Editing a minibinder for the NET domain of human bromodomain testis-specific protein

A lone tyrosine marks the binding site on the NET domain of human bromodomain testis-specific protein. The site also offers hydrophobic side chains and an acidic loop.

Target sequence: KSEDEDNAKPMNYDEKRQLSLNINKLPGDKLGRVVHIIQSREPSLSNSNPDEIEIDFETLKASTLRELEKYVSACLRKRPLKP

Starting binder, 84 residues: MSEAERRFFRRELRRVISRDERIYHILMFGLLRMLVREEIRANGGRFTPALFERLRREFMGEIRESFREMFERDLRLLKELQSQ

The predicted pose of the binder on its target:
């Protein structure tokens, strides 16, 4: 399973835009999981207080961005679509 | 990321009413910064409130009302920093 993370496909501009749109749609408790994923995969952020964290998405590894994409996609597939 | 952007981020974090809203602000502002930097890399130019606002509109077509006020304040601060 870890080999897939080392071979994660880089995310292009259009994919980053779509990820941003999808994260904007998440409810608050799911957004907390997004921060958790980032902190667990980025050693420089693992000791940070979540209330004072700064996230530079451009420096995140491709594997981290793909994990976020998978999580967000799964959340939205189960979300009611009716506004 | 500029020092002014970092200071703004910390101040807004203190002002967010709930943890969920603080997390939302952190993520959305960070994502928008990333998209602006990608746009600048591709097309040249500099970080501007107009570019930030254009990208915000493109990817936040359904913005929560509580976040709208924070986002507008973020843009106003960025505009002030650019005019310095």
């Amino acid at each position: 399973k870890s080999e897939d993370e080392d071979n994660a496909k880089p995310m292009n501009y259009d994919e980053k835009r779509q990820l941003s749109l999808n994260i904007n749609k998440l409810p608050g408790d799911k957004l907390g999981r997004v921060v958790h994923i980032i902190q667990s995969r980025e050693p420089s952020l693992s000791n940070s207080n979540p209330d004072e964290i700064e996230i530079d998405f451009e420096t995140l590894k491709a594997s981290t961005l793909r994990e976020l994409e998978k999580y967000v996609s799964a959340c939205l597939r189960k979300r009611p679509l009716k506004p | 990321m500029s020092e002014a952007e970092r200071r703004f981020f910390r101040r807004e974090l203190r002002r967010v009413i709930s943890r969920d809203e603080r997390i939302y602000h952190i993520l959305m502002f960070g994502l928008l910064r990333m998209l602006v930097r990608e746009e600048i890399r591709a097309n040249g130019g500099r970080f501007t409130p107009a570019l930030f606002e254009r990208l915000r509109r493109e990817f936040m077509g359904e913005i929560r009302e509580s976040f709208r006020e924070m986002f507008e304040r973020d843009l106003r601060l960025l505009k002030e920093l650019q005019s310095q």

All structures and binding outcomes here are computed predictions, not assay measurements. Each trial edits the parent sequence, the best design so far, and is compared with it. Residues belong to the binder unless marked as the target's.

1. Q: What comes of isoleucine in place of Val16, asparagine in place of Glu39 and leucine in place of Ile63? A: The design ranks about the same, and the parent sequence stays. On helix 2, Asn39 keeps the hydrogen bond to target Tyr13, suggesting that it needs no charge. In the loops, Ile16 has no lasting contact and Leu63 only grazes target Asn24.

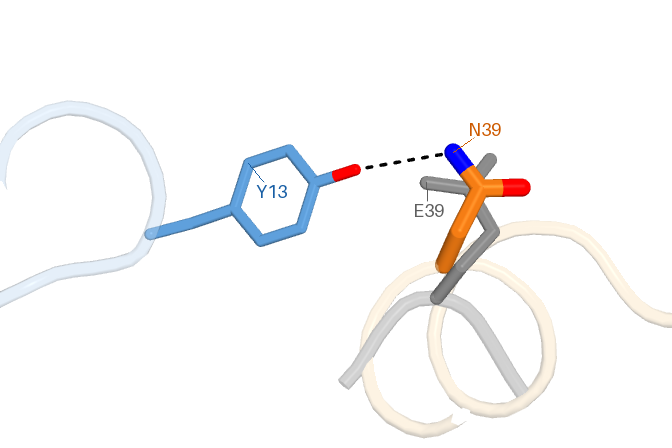
Asparagine in place of Glu39 near target Tyr13, with the old side chain gray, the new orange and target residues blue. Throughout, dashed lines are the polar contacts of just the one model drawn; the text goes by what most predictions agree on, which may be fewer bonds.

2. Q: What about valine in place of Gly30, glutamine in place of Leu55 and glutamate in place of Phe59? A: These edits are predicted to destabilize the complex greatly. On helix 3, Phe59 rests against target Ser20 and Leu21 in the parent sequence. A charge may suit that patch poorly, but no reliable pose emerges to show it.

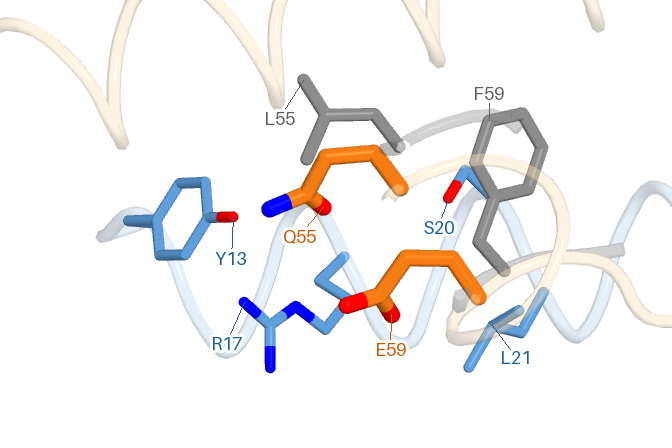
Glutamate in place of Phe59 and glutamine in place of Leu55, with target Tyr13, Arg17, Ser20 and Leu21.

3. Q: How does helix 2 take leucine in place of Ile23, glutamine in place of Met28 and tryptophan in place of Leu31? A: The design ranks worse. Trp31 touches more of the target than leucine does, but Gln28 loses methionine's contact with target Ile23, and Tyr24 loses its hydrogen bond to target Asn24. The large ring may disturb its neighbors' fit.

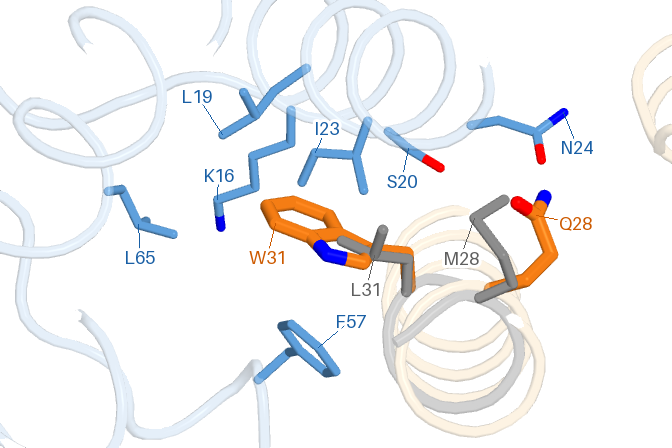
Tryptophan in place of Leu31 and glutamine in place of Met28, with target residues including Ser20, Ile23, Asn24 and Phe57.

4. Q: What follows from glycine in place of Leu13, asparagine in place of Tyr24 and leucine in place of Phe59? A: This is expected to be a weaker binder. Its pose is uncertain. Asparagine probably cannot match tyrosine's reach across target Asn24 and Leu31, while glycine may loosen helix 1.

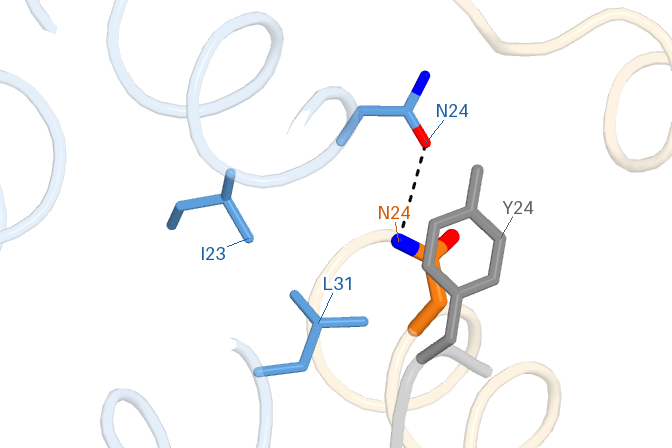
Asparagine in place of Tyr24, with target Ile23, Asn24 and Leu31.

5. Q: What about lysine in place of Arg19, leucine in place of Met28 and arginine in place of Leu31? A: The set is computed to be highly unfavorable. No dependable pose results. Leu31 normally sits against target Ser20, Ile23 and Phe57, a largely nonpolar patch where burying a charge is probably costly.

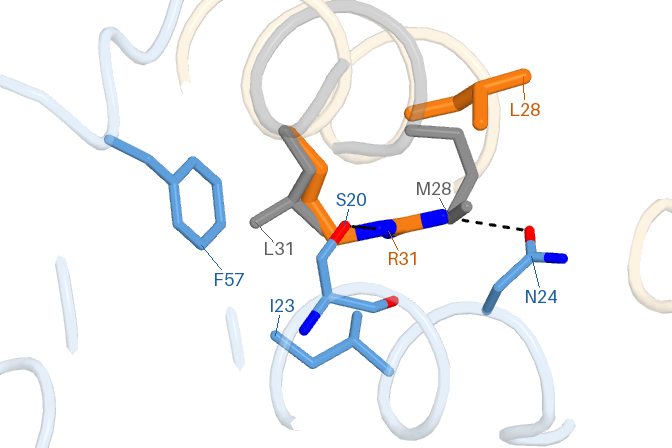
Arginine in place of Leu31 and leucine in place of Met28, with target Ser20, Ile23, Asn24 and Phe57.

6. Q: What comes of tyrosine in place of Leu32, asparagine in place of Glu39 and leucine in place of Phe47? A: The design ranks far better and becomes the parent sequence. Asn39 adds packing to its hydrogen bond with target Tyr13. Tyr32 brushes target Arg17, which now also meets Phe59 and forms a salt bridge with Glu62. Leu47 lies in a loop, off the interface. Asn39 brings no gain in trial 1, so the other edits may matter more.

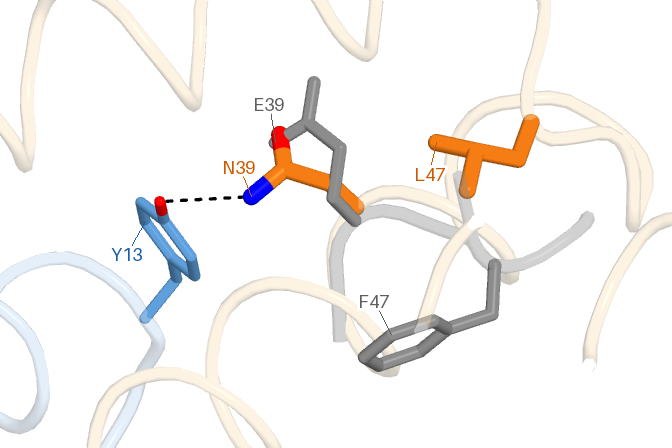
Asparagine in place of Glu39 and leucine in place of Phe47, with target Tyr13.

7. Q: What happens with aspartate in place of both Ile17 and Pro49, and isoleucine in place of Leu81? A: The edits are predicted to stabilize the complex and are carried forward. None has a lasting target contact, so the effect is presumably indirect. On helix 1, Phe9 now lies against target Ile53 and Glu54.

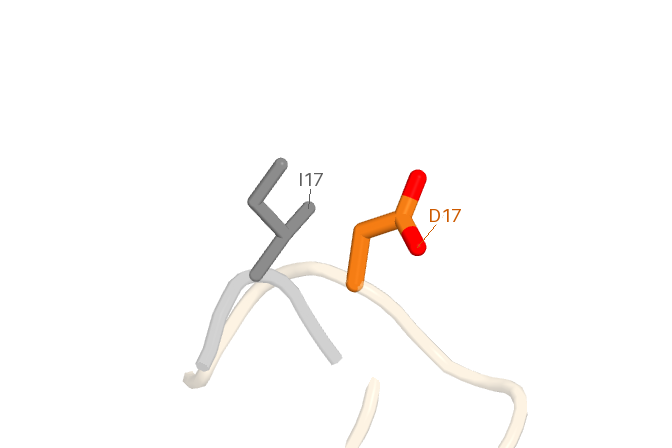
Aspartate in place of Ile17, with the old binder overlaid on the new pose and no target residue close enough to draw.

8. Q: What about glutamate in place of both Asn39 and Ala50, and methionine in place of Lys79? A: The ranking is essentially unchanged, so the parent sequence stays. Glu39 keeps both the hydrogen bond and the packing with target Tyr13. The other edits lie outside the interface.

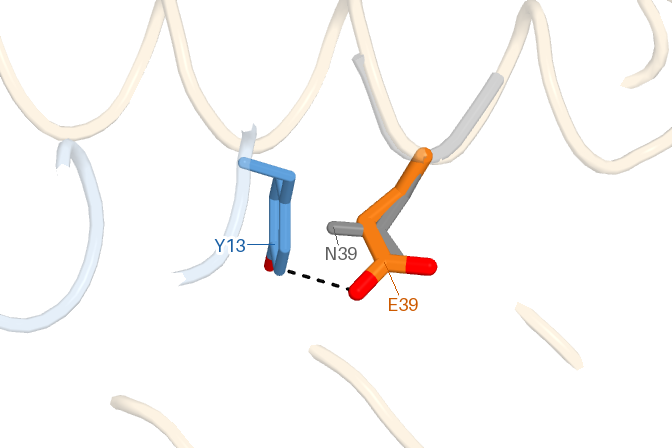
Glutamate in place of Asn39, with target Tyr13.

9. Q: How does helix 2 take tyrosine in place of Gly30, isoleucine in place of Asn39 and histidine in place of Arg41? A: A weaker binder is expected. Tyr30 reaches target Thr59, Leu60 and Leu65, and the pose shifts, perhaps to make room. Ile39 cannot hydrogen-bond to target Tyr13 through its side chain, and His41 loses arginine's salt bridge to target Glu58.

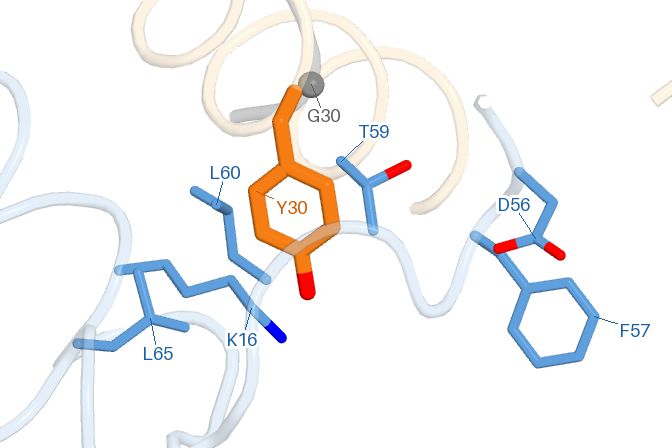
Tyrosine in place of Gly30 near target Phe57, Thr59, Leu60 and Leu65, with the old binder overlaid on the new pose.

10. Q: What follows from asparagine in place of Arg19, phenylalanine in place of Leu27 and tyrosine in place of Met34? A: The design ranks worse. Asn19 lets go of target Asp51, and Phe27 trades leucine's contacts, including target Leu31, Val34 and Val35, for other hydrophobic partners. The binder shifts, suggesting that the rings are too bulky for the original fit.

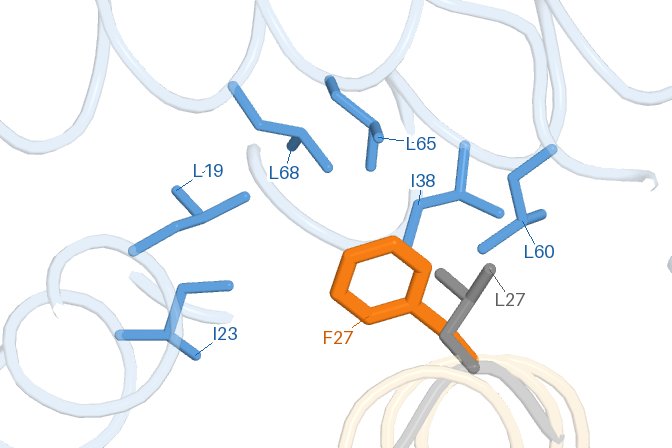
Phenylalanine in place of Leu27 near target Ile23, Ile38, Leu60, Leu65 and Leu68, with the old binder overlaid on the new pose.

11. Q: How does helix 1 take arginine in place of Glu3, alanine in place of Arg7 and tryptophan in place of Arg10? A: The edits are computed to be slightly favorable and join the parent sequence. Where Arg10 only skims target Glu54, Trp10 lies across target Glu52, Ile53 and Glu54. Its broad ring plausibly supplies the gain, since the other two positions make no lasting contact.

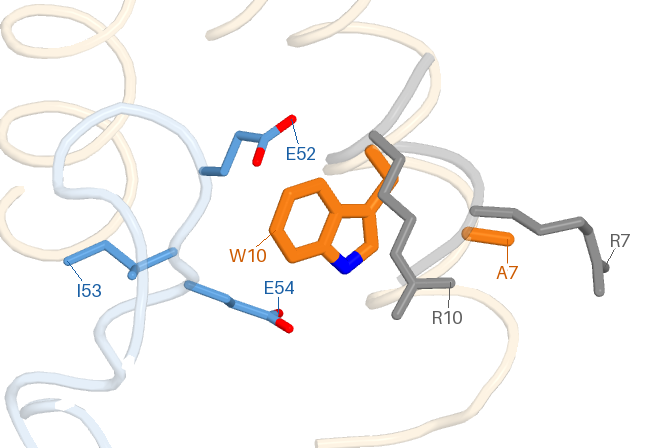
Tryptophan in place of Arg10 and alanine in place of Arg7, with target Glu52, Ile53 and Glu54.

12. Q: What happens with phenylalanine in place of Tyr32, glutamate in place of Asn39 and alanine in place of Ser83? A: Together they are predicted to destabilize the complex. Phe32 settles on target Ser20, whereas tyrosine lightly touches target Arg17, Ser20 and Asn24. Glu39 keeps its contacts and is tolerated in trial 8, so the missing hydroxyl is a plausible cause.

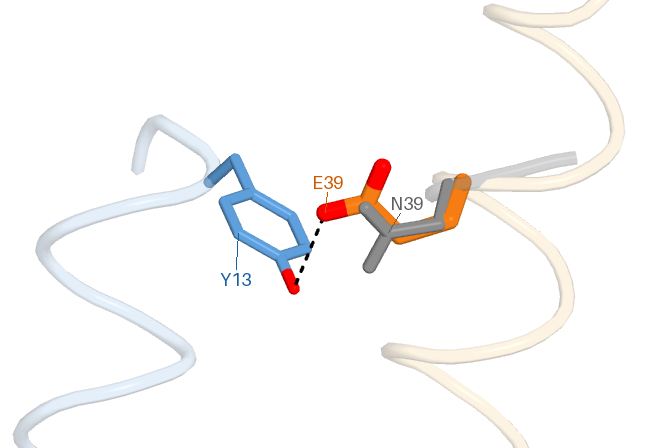
Glutamate in place of Asn39, beside target Tyr13.

13. Q: What comes of histidine in place of Arg6, tyrosine in place of Gly30 and aspartate in place of Met34? A: This is expected to be a far weaker binder. His6 loses the salt bridge to target Glu54. Asp34 gains one with target Lys16 but gives up methionine's packing against target Phe57. As in trial 9, Tyr30 accompanies a shifted pose, which suggests crowding.

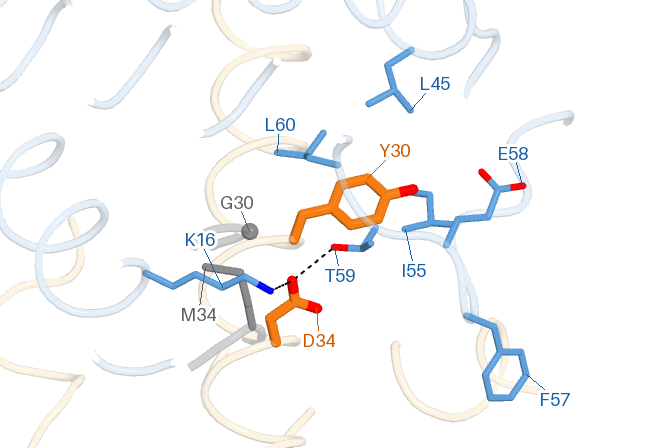
Tyrosine in place of Gly30 and aspartate in place of Met34 near target Lys16, Ile55, Phe57 and Thr59, with the old binder overlaid on the new pose.

14. Q: What about lysine in place of Met1, valine in place of Asn39 and histidine in place of Arg41? A: The design ranks worse. Val39 touches target Tyr13 without a hydrogen bond, and His41 drops the salt bridge to target Glu58, echoing trial 9. Lys1 pairs with that glutamate instead, apparently without making up the loss.

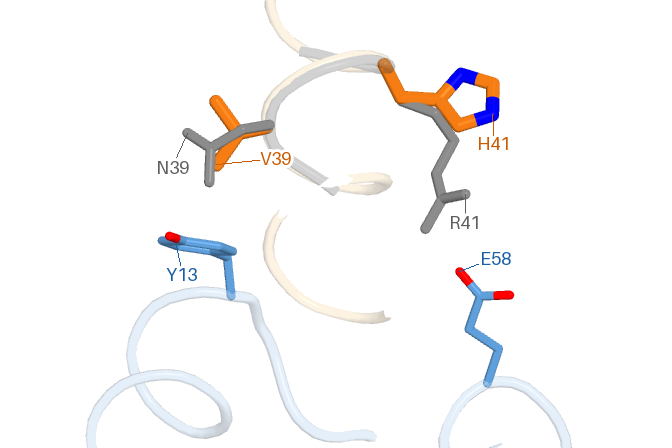
Valine in place of Asn39 and histidine in place of Arg41, with target Tyr13 and Glu58.

15. Q: What follows from histidine in place of Met1 and tyrosine in place of both Arg6 and Trp10? A: The combination is computed to be unfavorable. Tyr10 hydrogen-bonds to the backbone of target Glu52 and Ile53. However, positions 1 and 10 leave target Glu54, and Tyr6 touches it without a salt bridge. These losses may outweigh the new bonds.

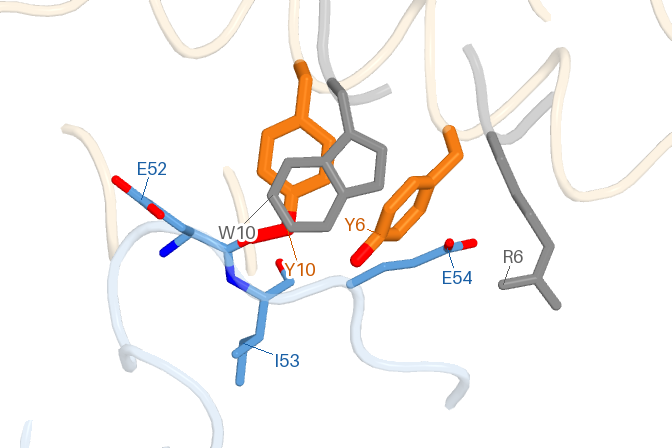
Tyrosine in place of both Trp10 and Arg6, with target Glu52, Ile53 and Glu54.

The best design comes from trial 11, carries the edits of trials 6, 7 and 11, and ranks far better than the start.

Final sequence: MSRAERAFFWRELRRVDSRDERIYHILMFGLYRMLVRENIRANGGRLTDALFERLRREFMGEIRESFREMFERDLRLLKEIQSQ

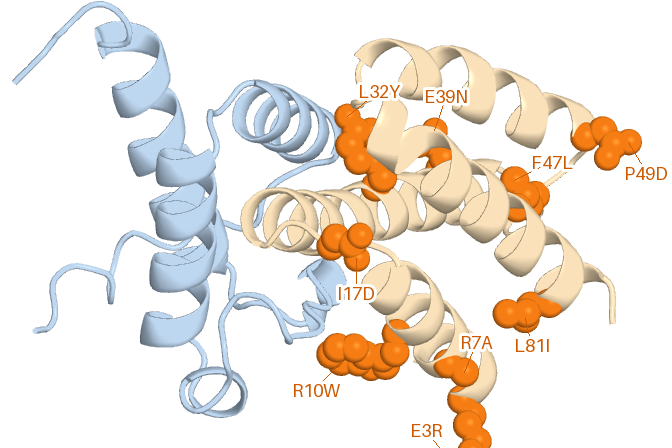
The final complex, with the target pale blue, the binder pale orange and side chains that differ from the start as orange spheres.

The predictions favor a hydrophobic face on helix 2: Ile23, Ile26, Leu27, Met28, Leu31, Met34 and Leu35, with a small residue at 30. Around it they favor hydrogen bonds from Tyr24 to target Asn24 and from asparagine or glutamate at 39 to target Tyr13, with Tyr32, Phe59 and Glu62 near target Arg17. Arginines at 6, 19, 22, 37 and 41 complement the target's acidic residues, while aromatic Phe9 and Trp10 cover its loop.

They disfavor charge at 31, 34 or 59, bulky rings at 27, 30 or 31, and nonpolar side chains at 39. Because the edits come in groups, each single-position preference is an inference.